# Fitting a nanobody to a bacterial DUF503 domain

A binder at this site faced a mixed surface, where exposed strand backbone and greasy side chains lay among acidic and basic groups. Covering such a surface displaces water, so buried polar groups need new partners while nonpolar ones need a close fit. The target was a bacterial DUF503 domain-containing protein, and the binder was a 115-residue nanobody.

Target sequence: MHIAILTVSISLPGCRSLKEKRQRMGGIHERFGRNPAVAVCESGERDRLDASEWTFVVVAQESQKVESLCNEIEERLLRSVDGRVGEMTREWL

Starting nanobody: QVQLQESGGGLVQPGGSLRLSCAASGSISSSYLMGWYRQPPGKQREWVATILPKGYTNYADSVKGRFAISRDNAKNTVYLQMNDLKPEDTAVYYCNAYKGGQNSWGQGTQVTVSS

Structure prediction before any mutation:
Amino acid sequence: MHIAILTVSISLPGCRSLKEKRQRMGGIHERFGRNPAVAVCESGERDRLDASEWTFVVVAQESQKVESLCNEIEERLLRSVDGRVGEMTREWL
Amino acid sequence: QVQLQESGGGLVQPGGSLRLSCAASGSISSSYLMGWYRQPPGKQREWVATILPKGYTNYADSVKGRFAISRDNAKNTVYLQMNDLKPEDTAVYYCNAYKGGQNSWGQGTQVTVSS
């Protein structure tokens, strides 16, 4: 069994309300949380309009599967998130 | 694996400017997340700035408006322009390349801001 934690910081320049922040960030949980190998939550910056932090916990029997899922999450975020990625970190447990 | 070498650090007075350079030994591909980190004396390394493959930039709150990250793909180099330097900016600055869970780090360049 292999576990990785992926943490991503995102800035939301020009975000003016919590409603706008939810619209811009709201798909992350639904998009990635449907995979039973992935747990996801907003883990920081929740009180800020112009910043968000998201944490993904990925588990599988094989390390290659964990790596593949983490890479997919990163690529989809870089391609489609409505914000600017600041930092990505990956930690293996 | 990309190899990175920082340069441009030094001693500077408060309010001064420095420009750091990060030369890469391999091609910086469109998939690398390039950035700068710093390690102040006695503290953990902290994120400073990121330049995304598409050219978007992002900054830590403590440097926003004073620092600017940029990239020259023809020279395979990433820069950090540091303006209005403060004693709190004193640190070893590290260039970073991130791709798919893999980090490459330079050896660091010392920046000292002292009156």

Every structure and binding outcome here was computed, and none was measured. Residues are numbered sequentially along each chain, without an antibody numbering scheme. All substitutions were in the binder, and each variant was compared with the parent sequence, meaning the best design up to that point.

## Variant 1

Leucine 33 in CDR1 went to glutamine, and leucine 52 in CDR2 to isoleucine. Leu33 had rested on the target's Met88, and Leu52 on its Leu78 and Val85. With these substitutions applied, predicted binding went down sharply, and the parent stayed. No reliable pose emerged. A polar amide may have suited the methionine poorly, although isoleucine's different branching could also have mattered.

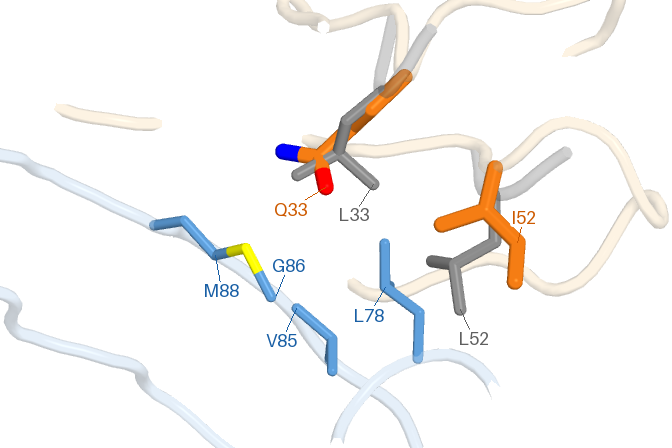
Leucine 33 to glutamine and leucine 52 to isoleucine are laid onto the parent's pose near target Leu78, Val85 and Met88, with old side chains gray, new ones orange and target residues blue. The close-ups each come from a single predicted structure, whose polar contacts are dashed; the description keeps to bonds found in a majority of the models.

## Variant 2

Glycine 100 in CDR3, whose backbone had hydrogen-bonded to the target's Arg90, went to arginine. Binding rose greatly, according to the model, and this became the parent sequence. Arg100 lay against the target's Asn71 and formed a salt bridge with Glu75. Its long, positive side chain probably helped by reaching a helix carboxylate that glycine could not.

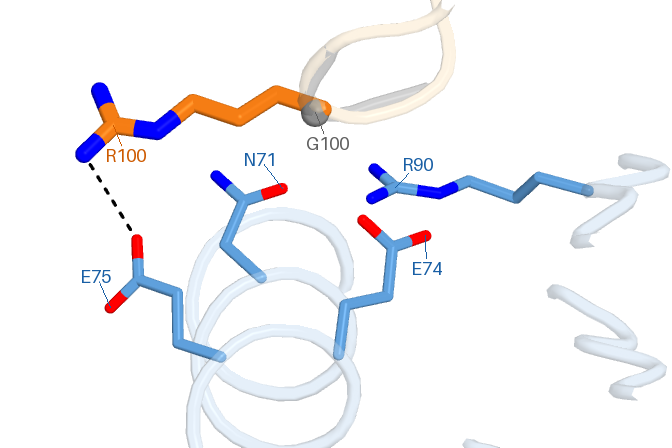
Glycine 100 to arginine is shown with target Asn71, Glu74, Glu75 and Arg90.

## Variant 3

Glycine 101, which had only grazed the target's Glu74 and Arg90, went to serine. With serine present, the binder's predicted hold loosened greatly, and the substitution was dropped. The complex could not be modelled with confidence. Such faint contacts did not explain the loss, but the loop may have needed glycine's small size or backbone freedom.

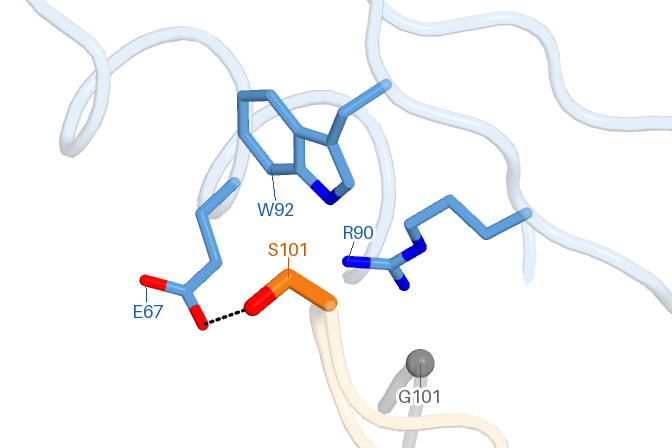
Glycine 101 to serine is shown with target Glu67, Arg90 and Trp92.

## Variant 4

Threonine 57 went to valine, asparagine 58 to aspartate, and tyrosine 98 to glutamate. Thr57's backbone had hydrogen-bonded to the target's Arg84, Asn58 to its Ser11 and Arg84 backbone, and Tyr98 to its Glu74 while also covering Met88. Predicted binding came out far weaker than for the parent, which was kept. No dependable pose was found. Aspartate lacks asparagine's hydrogen-bond donor, and glutamate could have repelled Glu74, but neither effect was isolated.

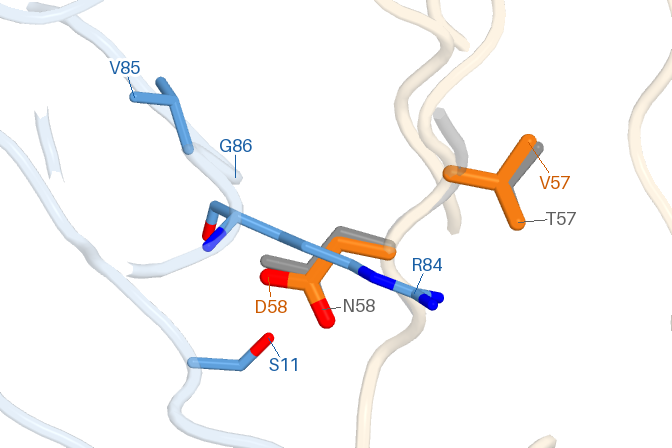
Threonine 57 to valine and asparagine 58 to aspartate are laid onto the parent's pose beside target Ser11, Arg84, Val85 and Gly86.

## Variant 5

Serine 31 went to leucine, and tyrosine 56 to aspartate. Neither old residue had touched the target consistently. Predicted binding afterward was improved, and both substitutions were carried forward. The new residues made no steady contact either, leaving the gain unexplained, although later models of this design put Asp56 against the target's Arg84.

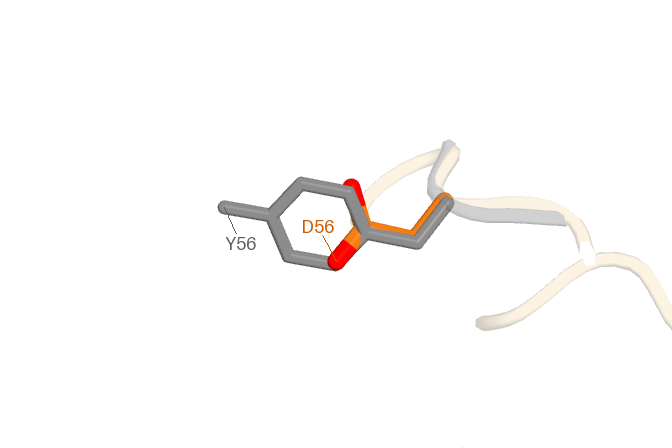
Tyrosine 56 to aspartate is shown, with no target residue close enough to draw.

## Variant 6

Leucine 52, then resting on the target's Val85, went to aspartate, and glutamine 102, which had no lasting contact, went to arginine. When both were applied, predicted binding went up, giving a new parent sequence. Asp52 merely brushed the target's Leu78, while Arg102 formed a salt bridge with its Glu67. The new charge pair may have outweighed the lost packing, though the substitutions were not tested apart.

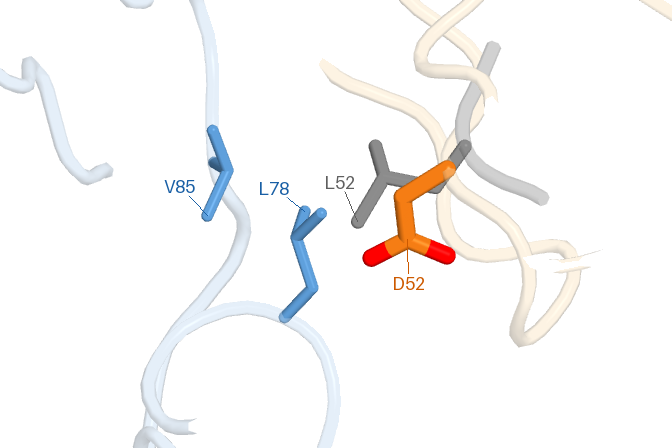
Leucine 52 to aspartate is shown with target Leu78 and Val85.

## Variant 7

Aspartate 56 went to threonine, and tyrosine 98 to arginine. Asp56 had lain against the target's Arg84, and Tyr98 against its Glu74 and Met88. Binding dropped steeply in the model, so the parent remained. The variant had no convincing pose. Losing either the negative charge near Arg84 or the ring over Met88 might have been responsible.

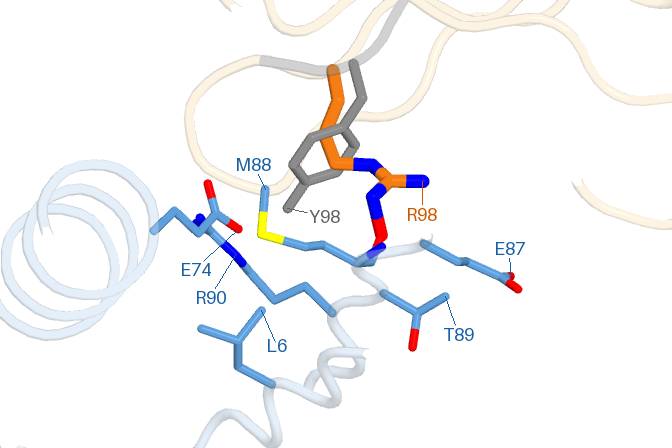
Tyrosine 98 to arginine is shown with target Leu6, Glu74, Met88 and Arg90.

## Variant 8

Asparagine 58 went to arginine, and tyrosine 98 to tryptophan. Asn58 had hydrogen-bonded to the target's Ser11 and Arg84 backbone, and Tyr98 to its Glu74. With this pair present, the predicted hold loosened greatly, and neither was kept. The binder could not be placed reliably. Both replacements were bulkier and may have crowded sites where the smaller residues had reached their partners neatly.

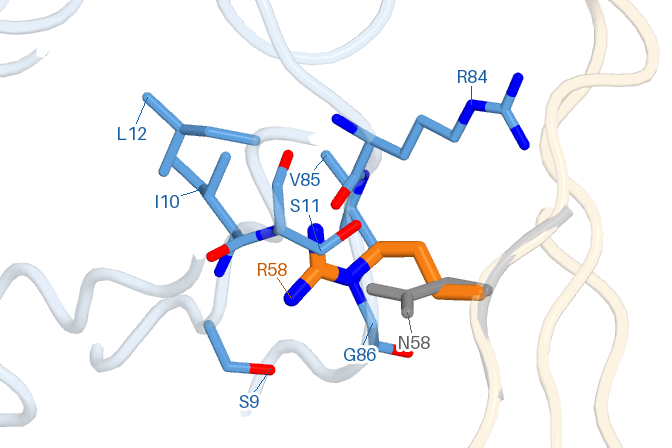
Asparagine 58 to arginine is laid onto the parent's pose near target Ser11, Arg84, Val85 and Gly86.

## Variant 9

Threonine 57 went to glutamine, tyrosine 98 to arginine, and glycine 101 to alanine. Thr57's backbone had bonded to the target's Arg84, Tyr98 had spanned its Glu74 and Met88, and Gly101 had skimmed Glu74 and Arg90. Computed binding came out far weaker than for the parent, which stood.

Gln57 kept the backbone bond, and Ala101 met the target's Glu67, but the binder's Arg102 lost its bridge there and Trp47 lost its bond to the target's Gly86 backbone. Arg98 paired with Glu74 and bonded to the Met88 backbone, yet sat near the target's Arg90. That repulsion may have offset the new salt bridge.

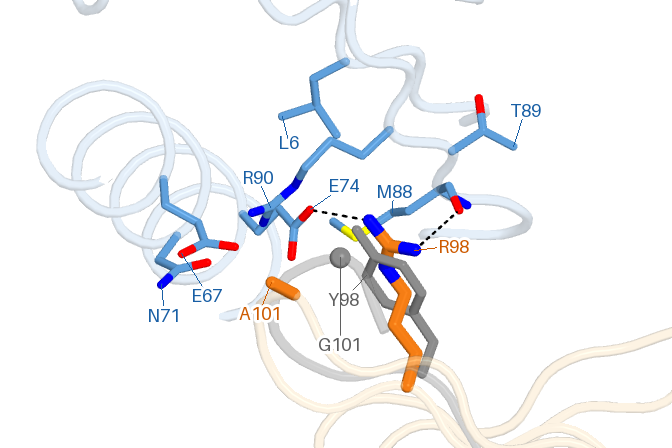
Tyrosine 98 to arginine and glycine 101 to alanine are shown with target Glu67, Glu74, Met88 and Arg90.

## Variant 10

Aspartate 56, beside the target's Arg84, went to threonine, and tyrosine 98, on its Glu74 and Met88, went to histidine. Predicted binding afterward was greatly reduced, and the parent was retained. Both new residues kept their predecessors' contacts, so these did not explain the result. The lost charge or the smaller, more polar ring may have mattered.

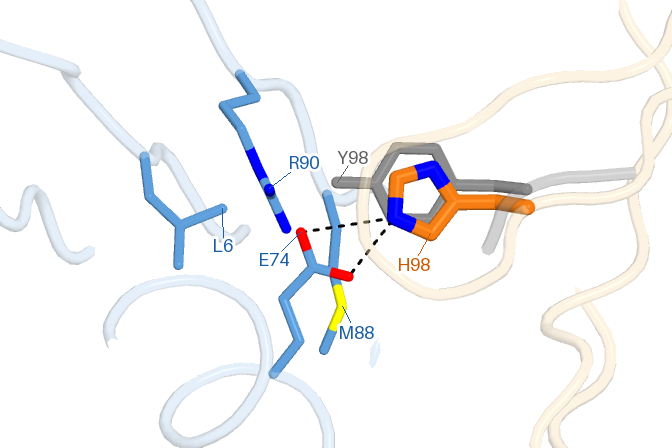
Tyrosine 98 to histidine is shown with target Leu6, Glu74, Met88 and Arg90.

## Variant 11

Leucine 31 went to tryptophan, proline 53 to tyrosine, and lysine 99 to arginine. Leu31 had by then settled against the target's Glu75, Pro53 had just reached its Leu78, and Lys99 had no regular partner. With all three applied, predicted binding went up, and this became the parent sequence.

Tyr53 packed against Leu78, while Trp31 and Arg99 made no steady contact. The binder's Tyr32 gained contact with Glu74 and Leu78, and Thr57 added a hydrogen bond to the target's Arg84, although the Arg102 bridge disappeared. Fuller aromatic coverage of the helix was a plausible cause, but no single substitution could be credited.

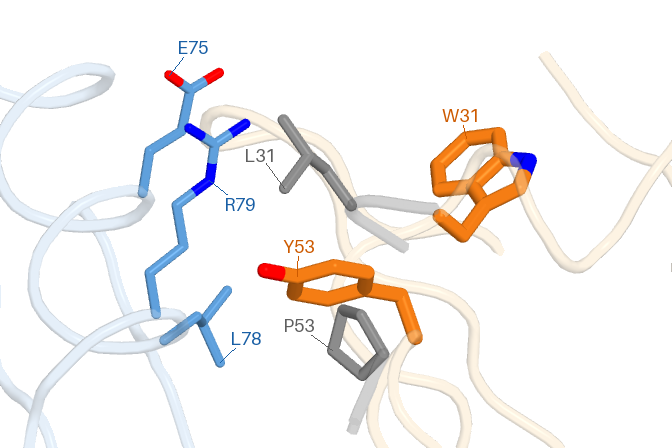
Proline 53 to tyrosine and leucine 31 to tryptophan are shown with target Glu75, Leu78 and Arg79.

## Variant 12

Leucine 33 went to alanine, and arginine 100 to lysine. Leu33 had nestled among the target's Val85, Glu87 and Met88, and Arg100 had bridged to its Glu75. Modelled binding dropped sharply, and both were discarded. Ala33 lost the packing, and Lys100 touched the target's Asn71 without forming the bridge. The binder's Trp47 and Thr50 also lost their bonds to the target's Gly86 backbone. Alanine probably left a gap, and positive charge alone apparently could not reproduce arginine's contact.

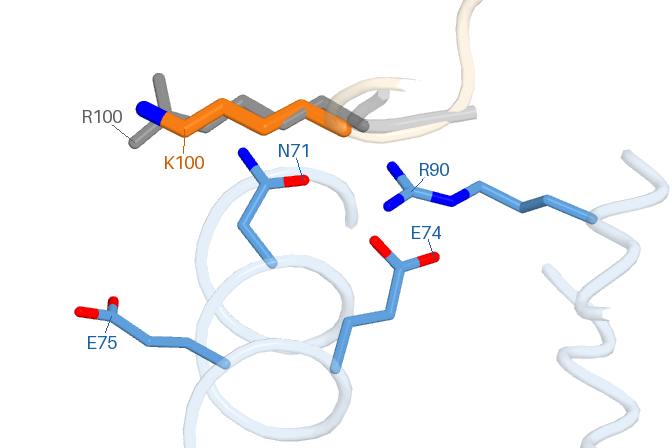
Arginine 100 to lysine is shown with target Asn71, Glu74, Glu75 and Arg90.

## Variant 13

Tyrosine 32 went to leucine, tyrosine 98 to histidine, and arginine 100 to asparagine. Tyr32 and Arg100 had both bonded to the target's Glu75, and Tyr98 to its Glu74. With these present, the predicted hold loosened greatly, leaving the parent in place. Leu32 still touched Glu75 and Leu78, and His98 still bonded to Glu74, but neither packed against Glu74. The hydrogen bond and salt bridge to Glu75 were both gone, which likely contributed.

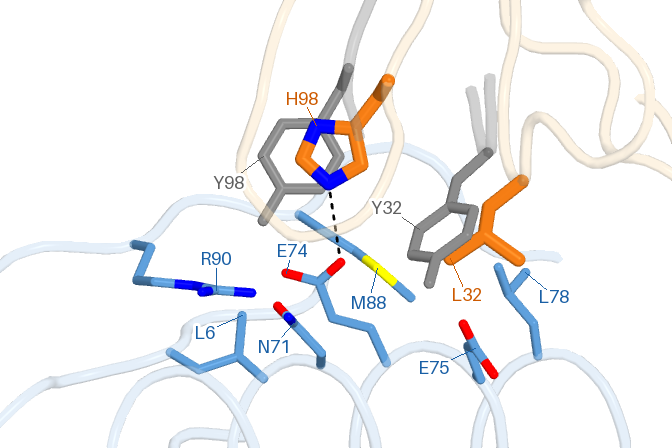
Tyrosine 32 to leucine and tyrosine 98 to histidine are shown with target Glu74, Glu75, Leu78 and Met88.

## Variant 14

Aspartate 52, at the fringe of the target's Leu78, went back to leucine, and arginine 100, paired with its Glu75, went to asparagine. Predicted binding came out weaker than for the parent, which was kept. Leu52 regained the target's Leu78 and Val85, and Asn100's backbone bonded to Glu74 and Arg90. These gains apparently did not repay the missing salt bridge and the contacts lost by the binder's Tyr32 and Thr57.

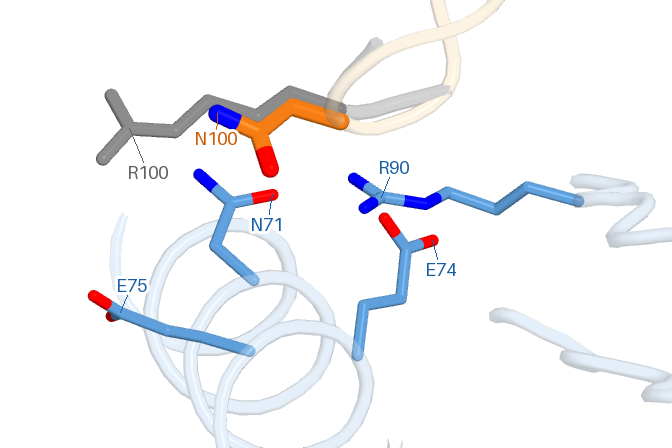
Arginine 100 to asparagine is shown with target Asn71, Glu74, Glu75 and Arg90.

## Variant 15

Lysine 54 went to arginine, asparagine 58 to threonine, and tyrosine 98 to arginine. Lys54 had hydrogen-bonded to the target's Leu78 backbone, Asn58 to its Ser11 and Arg84 backbone, and Tyr98 to its Glu74. Predicted binding afterward was greatly reduced, and none was adopted.

Arg54 lost its bond, Thr58 bonded to the target's Val85 backbone instead, and Arg98 again paired with Glu74 close to the positive Arg90. The binder's Tyr37, Trp47 and Thr57 also lost hydrogen bonds, suggesting a poorer fit along the strand.

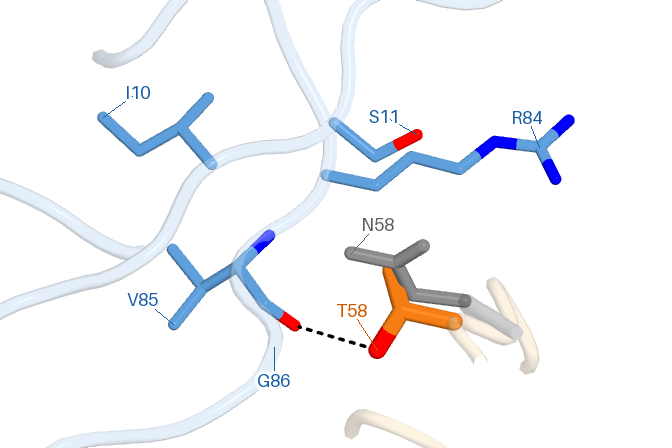
Asparagine 58 to threonine is shown with target Ser11, Arg84, Val85 and Gly86.

## Variant 16

Lysine 54 went to histidine, and arginine 100 to asparagine. Lys54 had held the target's Leu78 backbone, and Arg100 its Asn71 and Glu75. When both were applied, predicted binding went far down, and the parent stayed. The binder shifted, leaving His54 without a steady partner and Asn100 only grazing the target's Glu87. Removing both helix anchors together may have let it slide.

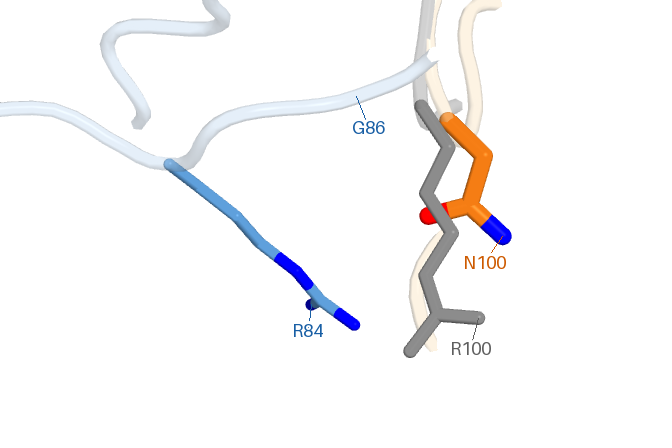
Arginine 100 to asparagine is shown with the parent laid onto the new pose, near target Arg84 and Gly86.

## Variant 17

Tyrosine 53, on the target's Leu78, went back to proline, and arginine 100, on its Asn71 and Glu75, went to asparagine. Binding dropped, according to the model, and the parent was retained. Pro53 still touched Leu78 and Asn100 still touched Asn71, but the salt bridge vanished and the binder's Tyr32 left Glu74 and Leu78. New packing by the binder's Trp31 and Lys54 evidently did not compensate.

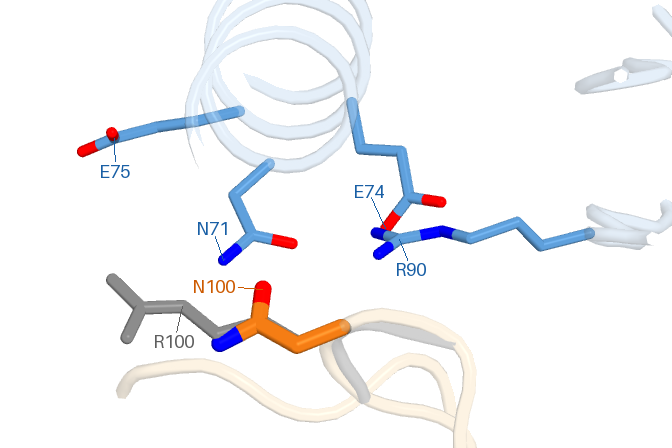
Arginine 100 to asparagine is shown beside target Asn71, Glu74, Glu75 and Arg90.

## What the predictions favored

The best design was variant 11, with a confidently modelled interface and far better predicted binding than the start. It differed by Trp31, Asp52, Tyr53, Asp56, Arg99, Arg100 and Arg102.

Final nanobody: QVQLQESGGGLVQPGGSLRLSCAASGSISSWYLMGWYRQPPGKQREWVATIDYKGDTNYADSVKGRFAISRDNAKNTVYLQMNDLKPEDTAVYYCNAYRRGRNSWGQGTQVTVSS

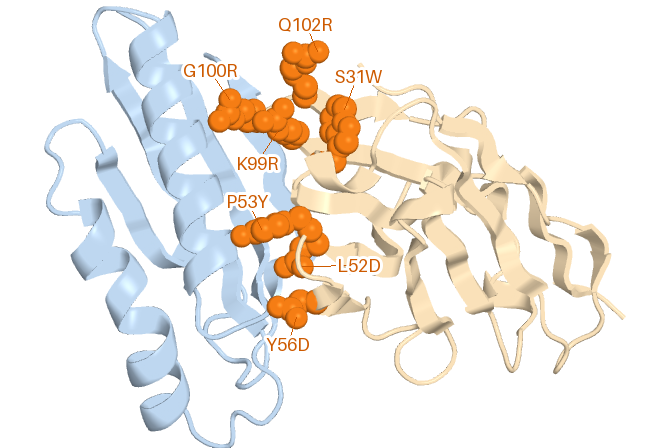
The final complex is shown with the target pale blue, the binder pale orange, and side chains that differ from the start as orange spheres.

Along the target's helix, the predictions favored arginine at binder position 100 for Glu75, the only gain traced to a single substitution. They also favored tyrosine at 98 for Glu74 and Met88, tyrosines at 32 and 53 over Leu78, and lysine at 54 for the Leu78 backbone.

Along the strands, they favored leucine at binder position 33 against Val85 and Met88, and asparagine at 58 for Ser11 and the Arg84 backbone. The binder's Tyr37, Trp47, Thr50 and Asp61 held the target's Glu87, Gly86 and Arg48, but were never varied.

The predictions argued against serine for the binder's Gly101, and, less directly, against shrinking Leu33, removing the charge at 56, or replacing Asn58, Tyr98 or Arg100. Those latter warnings came from combined substitutions. Overall, the modelled target preferred hydrogen-bond donors and positive charge facing its glutamates, close nonpolar packing beside them, and no added positive side chain near its Arg90.